Biochemist: The target is the UPF0342 protein AKG39_02300 from Bacillota: MNVYDEANNLAKALKESSEYKNFLEAKVKLEKDAEKYEMAKDYMRKQMEVQSMQMMGQELTEEQISSYNTLANTIMGIPEIAEFFQTQMYFSVIFQDITDIIAKAVDLDMGLFDENGEVCGS

The starting minibinder is: GEEELQEALMEILEKKLFEHMFLFSQKSIHAKVIENNPEYKKDPKQQKILKKIEKRMKKIRKTIQNLIKINEEAKKEGKIPIESIFYLLFVQ

Predicted complex (target, then binder):
């Protein structure tokens, strides 16, 4: 048994999954309209920016809040964009599921943390 | 040496913070999709996926708390526990 051969088989299974196919189909459909595709990417960048600001303790101005809500309502009413984000989310979770399966199977927890995730020995 | 281990610890912390921010953004984007397209609430995968994202975010917050504790103890004692770093690299 070769670990790299099995990793390649996993990659093949992932590419054949309905989650990947749905995401790819939604992405291809969205990319046909460059304006919509750029709107979706711009919204993703803006969402990340807003989250970064909030993590640093910054408050959004009324103008920023109004602009963000207007953009969000306009974009999420576009079916291709809504479908793209939905399928992207479904597909992205698979990677976490795979990582969790591998970590549990090989027992990567070397007894460093307790059941609550706290450092042992305290 | 010790300076290189400190830099590795900070890199891990930064990656975990970015991952949490990314997942929170996905959750926020998803909420807006549902708000504007309520037919997606009928998809039975919806709640399952949201719960997985929330569970992952909770796990990442615990990892971040542990990284902060490790960094605080390293500053105080002048040691970085390599075993803790290996665990966090693989388990997240």

Structural biologist: All structures and effects on binding here are a model's predictions, presumably reasonable but not measured.

Biochemist: What does V33->Y/Y40->Q do to the binder?

Structural biologist: Predicted affinity falls, and no reliable pose emerges. V33 in helix 1 sat against target M76, A82 and Q86, and Y40 in helix 2 also touched Q86. Tyrosine may be too bulky for the valine's space.

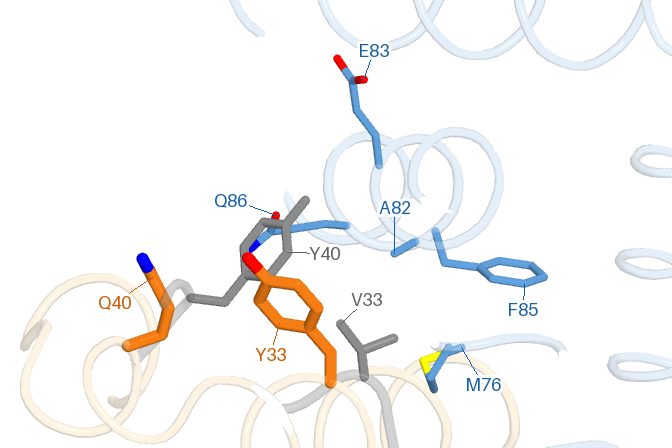
V33->Y/Y40->Q near target M76, A82 and Q86, with old side chains gray, new ones orange and target residues blue. Here and below, any dashes link polar atoms that lie close in one sampled model; only those that persist from model to model count as bonds in the text.

Biochemist: And F18->S/F86->L?

Structural biologist: It is predicted to be neutral, so we keep the starting design. In helix 1, serine gives up F18's packing against target M48, while position 86 in helix 4 goes from grazing target M110 to grazing L112. Neither ring seems essential.

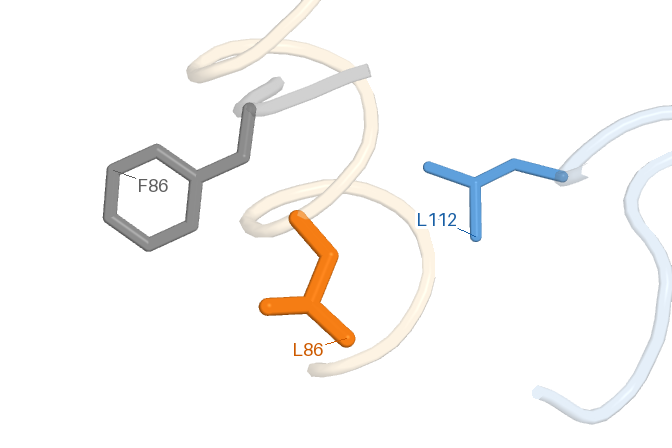
F86->L beside target L112, with the old binder overlaid on the new pose.

Biochemist: How about E19->M/E83->N?

Structural biologist: Predicted affinity holds steady. M19 in helix 1 newly brushes target Q96, and position 83 in helix 4 loses a faint touch on target L112. Both look peripheral.

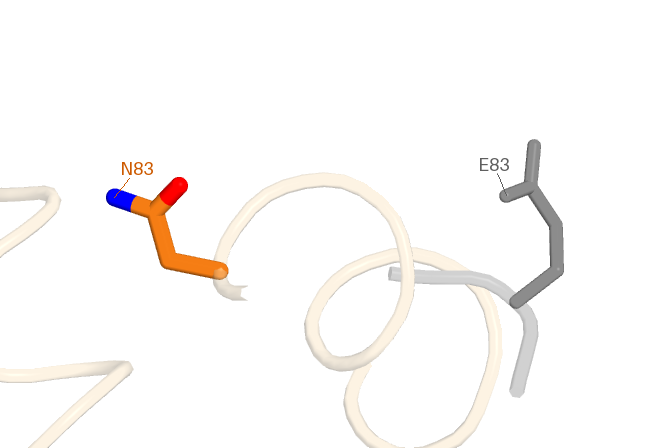
E83->N, with the old binder overlaid on the new pose and no target residue close enough to show.

Biochemist: What happens with I29->K/Q46->N?

Structural biologist: It comes out behind in the prediction, with no dependable pose. I29 in helix 1 nestled against target Y43, Q47 and F85, a largely aromatic patch that probably resists a charge. The shorter asparagine in helix 3 may also miss Q46's hydrogen bond to target Q86.

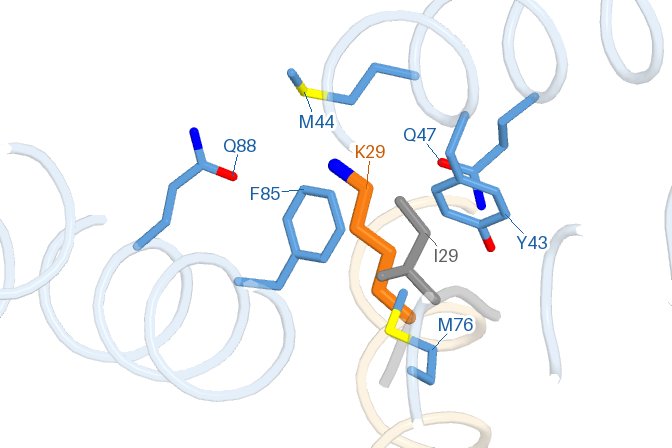
I29->K among target Y43, M44, Q47 and F85.

Biochemist: And S25->R/K62->M?

Structural biologist: This is computed to be unfavorable, and its placement is uncertain. S25 in helix 1 lay close to target Q47, M48 and Q51, where arginine may not fit. In helix 3, methionine cannot make K62's side-chain hydrogen bond to the backbone of target N116.

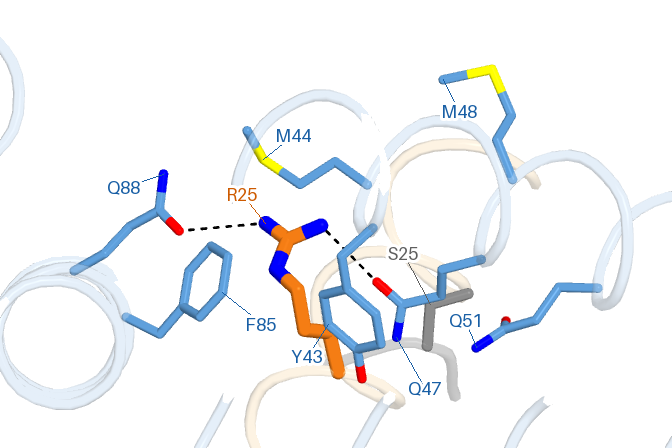
S25->R facing target Q47, M48 and Q51.

Biochemist: What about Y40->T/F86->W?

Structural biologist: We expect a weaker binder, again without a trustworthy pose, so the starting design stays. Threonine may fall short of target Q86, which Y40 touched, or tryptophan may crowd a spot where F86 only skimmed target M110.

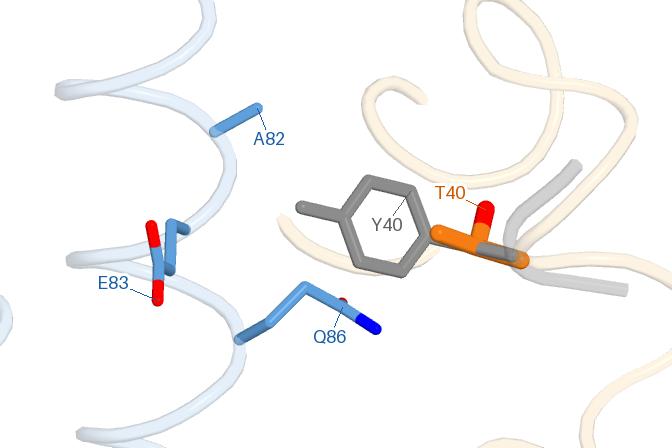
Y40->T near target A82, E83 and Q86, with the variant overlaid on the earlier pose.

Biochemist: How does M21->I/I68->V fare?

Structural biologist: Predicted affinity rises, making this the best design so far. In helix 1, I21 keeps methionine's contacts with target Q51, S52 and M55 and adds M48. Nearby, binder F22 gains target M44, and S25 hydrogen-bonds to the backbone of target Q47. Position 68 in helix 3 has no consistent contact either way, so the branched isoleucine may be seating helix 1 more snugly, though the changes are not separated.

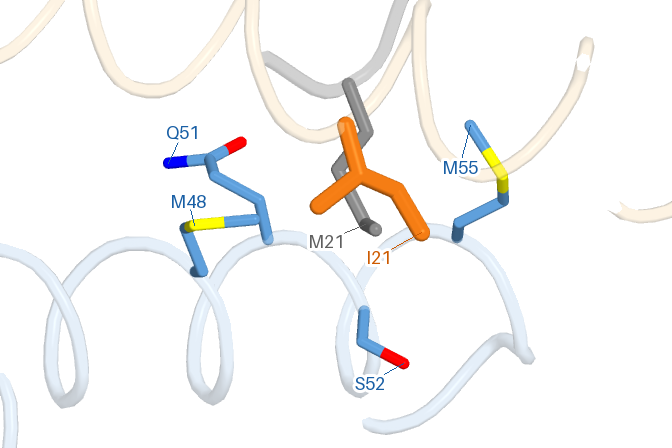
M21->I against target M48, Q51, S52 and M55.

Biochemist: On that design, what does F24->Y/R56->H do?

Structural biologist: It comes out far ahead in the prediction, and both changes carry forward. Y24 in helix 1 keeps the ring's contact with target Q51 and adds M55. In helix 3, the compact H56 rests on target Q96, which arginine only grazed. The binder shifts, bringing its Q26 and H30 onto target Q88, with a hydrogen bond from H30, while its H20 and I21 leave M55. The gain may reflect this whole rearrangement.

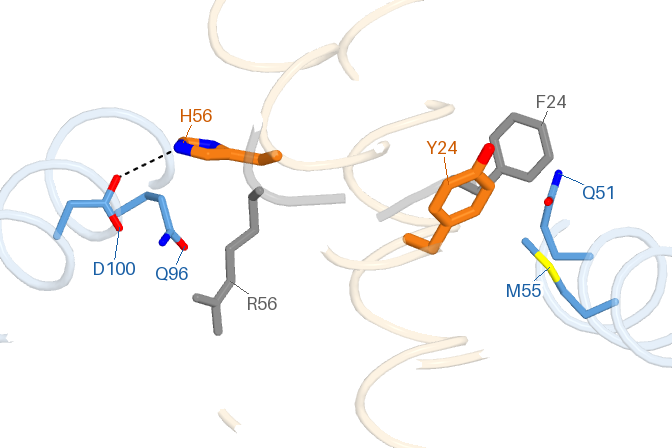
F24->Y/R56->H with target Q51, M55, Q96 and D100.

Biochemist: And Y40->M/Q46->D?

Structural biologist: That is predicted to be beneficial, and becomes the best design so far. Y40 had drifted off the target, whereas flexible methionine reaches target Q86. D46 keeps glutamine's hydrogen bond to target Y90 and also packs against it, perhaps because the shorter side chain lets the ring come closer.

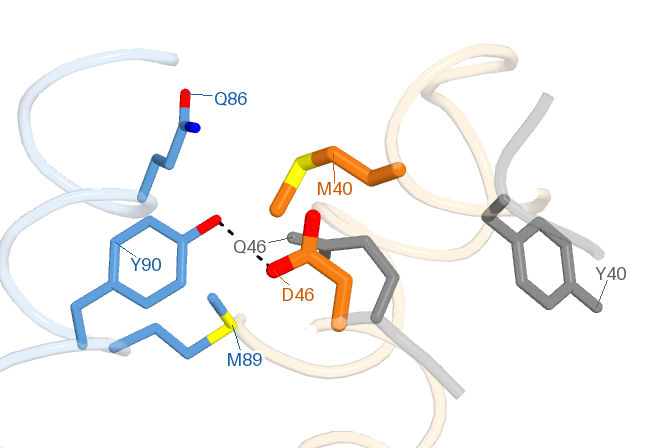
Y40->M/Q46->D beside target Q86, M89 and Y90.

Biochemist: What about S25->T/K52->R?

Structural biologist: It comes out level in the prediction and is not kept. Threonine fits against target M44, Q47 and M48 as serine did, and arginine in helix 3 preserves the salt bridge to target D97. Both conserve the existing chemistry.

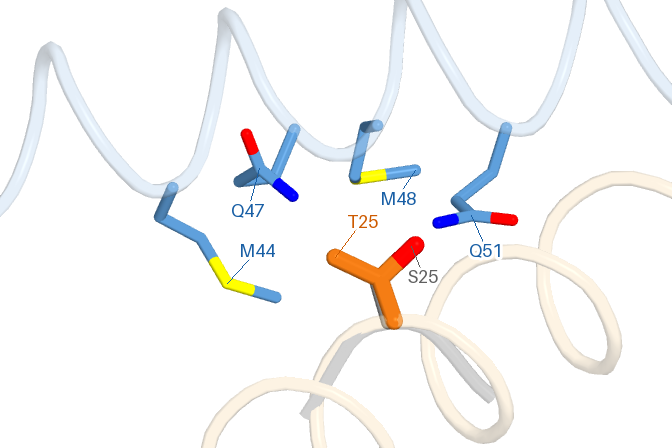
S25->T against target M44, Q47 and M48.

Biochemist: And F18->I/F90->V?

Structural biologist: Predicted affinity hardly moves, so we leave it aside. I18 has less contact with target M48 than the ring had, while V90 in helix 4 settles against target F113, which F90 only skimmed. The effects may be small or may cancel.

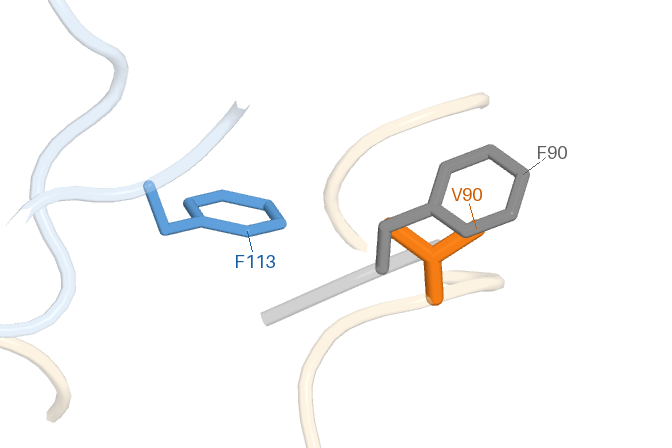
F90->V beside target F113.

Biochemist: How does K52->R/K62->Q do?

Structural biologist: It is computed to be neutral and is not adopted. R52 pairs with target D100 as well as D97, while Q62 stays on target N116 but loses lysine's salt bridge to target E118. One charge pair may offset the other.

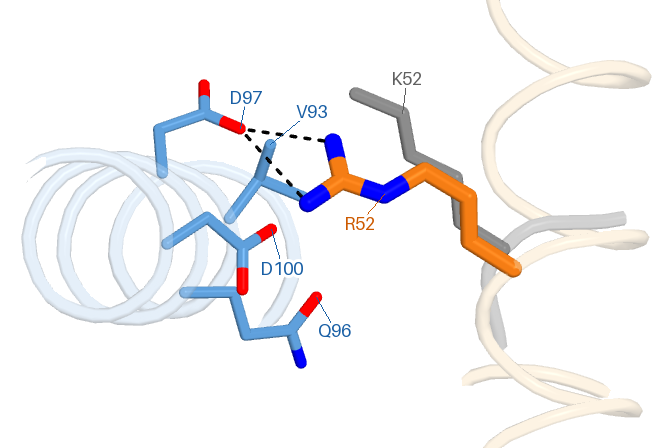
R52 from K52->R near target D97 and D100.

Biochemist: What comes of D46->I/H56->L?

Structural biologist: Predicted affinity falls sharply. Isoleucine lies against target M89 and Y90 but cannot hydrogen-bond to the tyrosine, and leucine scarcely reaches target Q96. The binder shifts, pulling its F22 and S25 off target M44 and its Y24 off M55. The polar side chains may have helped hold the pose.

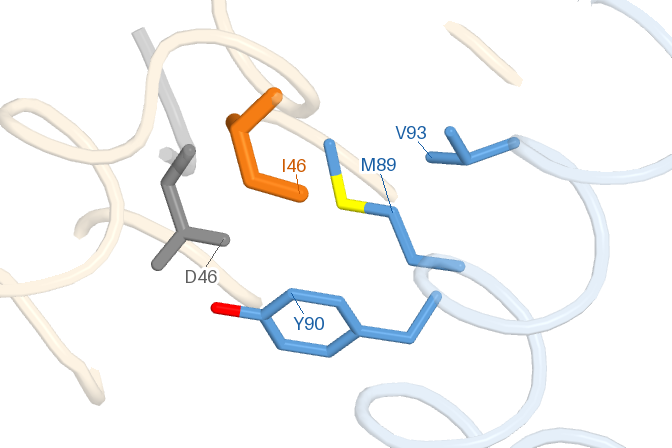
D46->I near target M89, Y90 and V93, with the old binder overlaid on the new pose.

Biochemist: And Y24->F/H30->Q?

Structural biologist: We expect a weaker binder. F24 still touches target Q51 and M55. Q30 in helix 1 keeps target M89 but trades histidine's packing and hydrogen bond with Q88 for a bond to S92. Losing Q88 seems the likelier cost, though the missing hydroxyl could matter too.

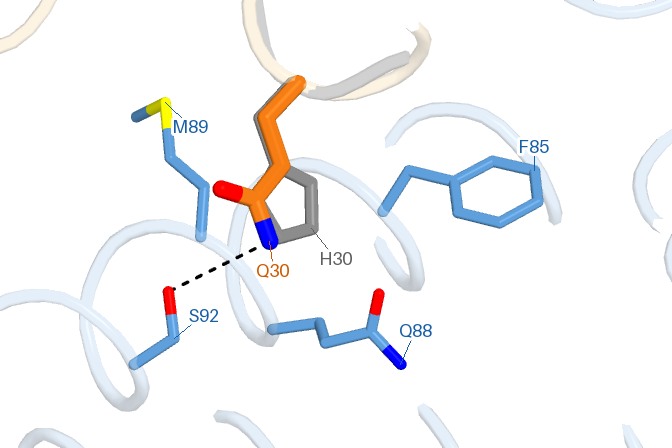
H30->Q among target Q88, M89 and S92.

Biochemist: What does I34->E/F86->M do?

Structural biologist: It is predicted to be deleterious. I34 in helix 1 covered target M89, and F86 by now lay against target L112; neither replacement holds a contact. The pose moves, and binder S25 leaves target M44 and M48. Glutamate is probably a poor partner for the greasy M89.

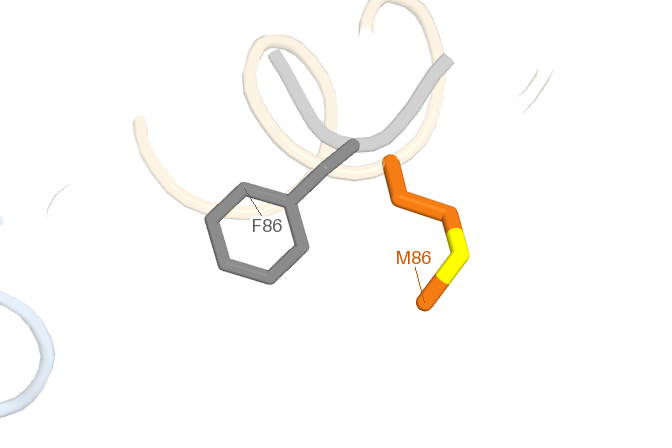
F86->M, with the old binder overlaid on the new pose and no target residue near enough to draw.

Biochemist: How about N66->R/F90->V?

Structural biologist: The prediction is about even, so the best design so far stands. Arginine in helix 3 only brushes target E118, as asparagine did, forming no salt bridge. V90 again meets target F113, while binder K62 loses its packing on E118.

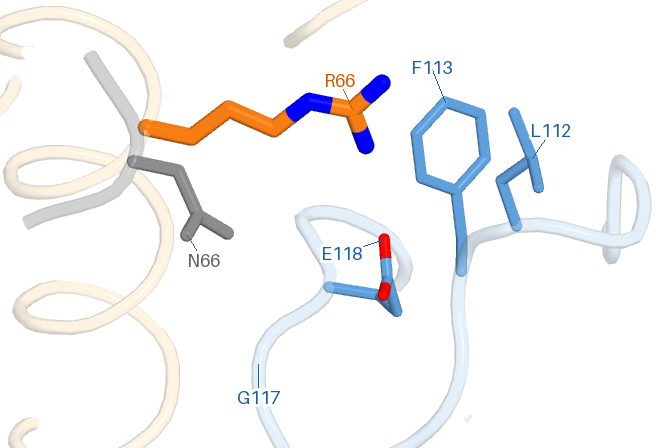
N66->R near target G117 and E118.

Biochemist: And S28->T/H56->R?

Structural biologist: It comes out far behind in the prediction. T28 in helix 1 touches target Q47 but loses serine's hydrogen bond to it. R56 keeps target Q96 and even gains a salt bridge to D100, yet the binder shifts, taking its Y24 off target M55 and its S25 off M44 and M48. The new charge pair apparently cannot make up for that.

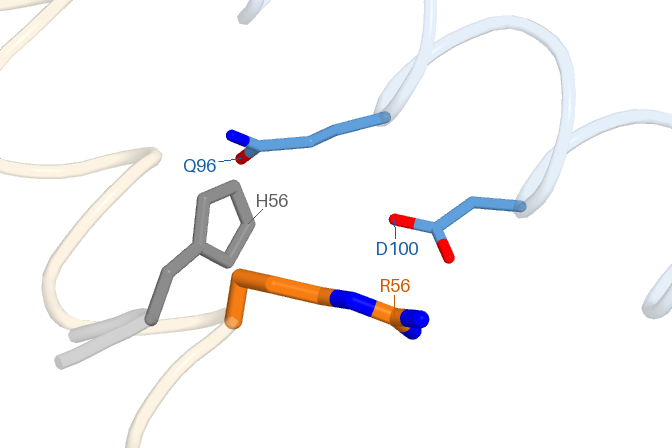
H56->R beside target Q96 and D100.

Biochemist: What happens with Y24->N/H30->T?

Structural biologist: This is computed to be strongly unfavorable. N24 hydrogen-bonds to target Q51 but no longer covers M55. T30 touches target F85 and M89 but loses Q88. Small polar residues seem unable to replace these rings, though the blame cannot be divided.

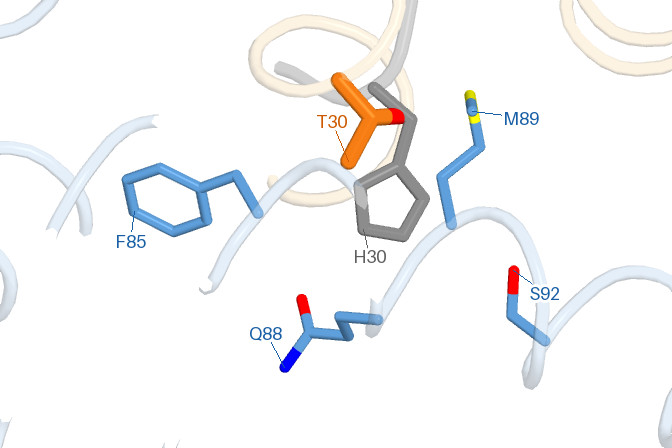
H30->T among target F85, Q88 and M89.

Biochemist: And I21->Y/I29->A?

Structural biologist: Predicted affinity falls. Y21 adds target Q51 and M55 to isoleucine's contact with S52, but A29 retains only target F85, giving up Y43, M44 and Q47. The space left by alanine plausibly outweighs the added packing.

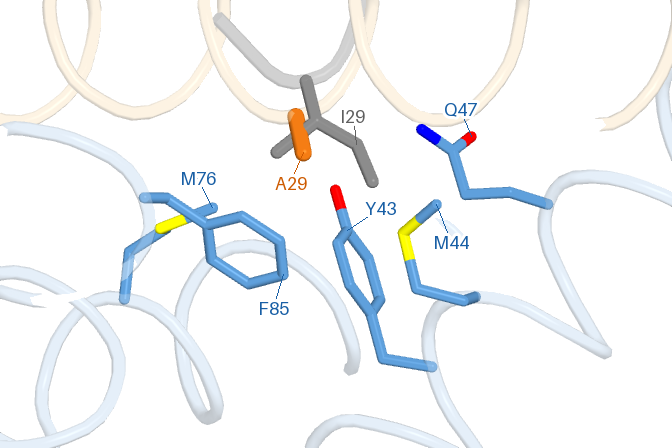
I29->A facing target Y43, M44, Q47 and F85.

Biochemist: Which design is best overall?

Structural biologist: The one carrying M21->I/F24->Y/Y40->M/Q46->D/R56->H/I68->V, which has a confidently modelled interface and is expected to bind far more strongly than the starting design: GEEELQEALMEILEKKLFEHIFLYSQKSIHAKVIENNPEMKKDPKDQKILKKIEKHMKKIRKTIQNLVKINEEAKKEGKIPIESIFYLLFVQ

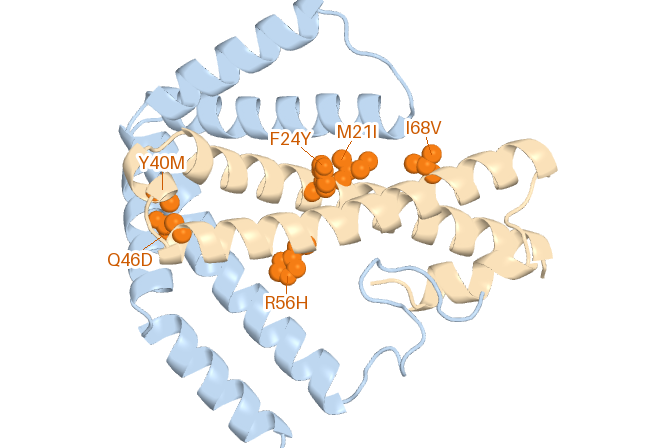
The final complex, with the target pale blue, the binder pale orange and the changed side chains as orange spheres.

Biochemist: So what does this target want from a binder?

Structural biologist: The predictions favor close packing along binder helix 1, with the caveat that every change came paired. That means isoleucine at 21 by target S52, tyrosine at 24 over Q51 and M55, and a small residue at 25 against M44, Q47 and M48. Branched hydrophobic residues suit 29, 33 and 34, covering target Y43, M76, F85 and M89, and methionine at 40 reaches Q86.

They also favor compact polar partners: binder S28 for target Q47, H30 for Q88, D46 for Y90 and H56 for Q96. Either lysine or arginine at 52 serves target D97, and binder positions 18, 66 and 90 look tolerant.

They argue against bulk at 25 or 33, charge at 29 or 34, shrinking 24 or 29, and replacing either histidine, even for a new salt bridge.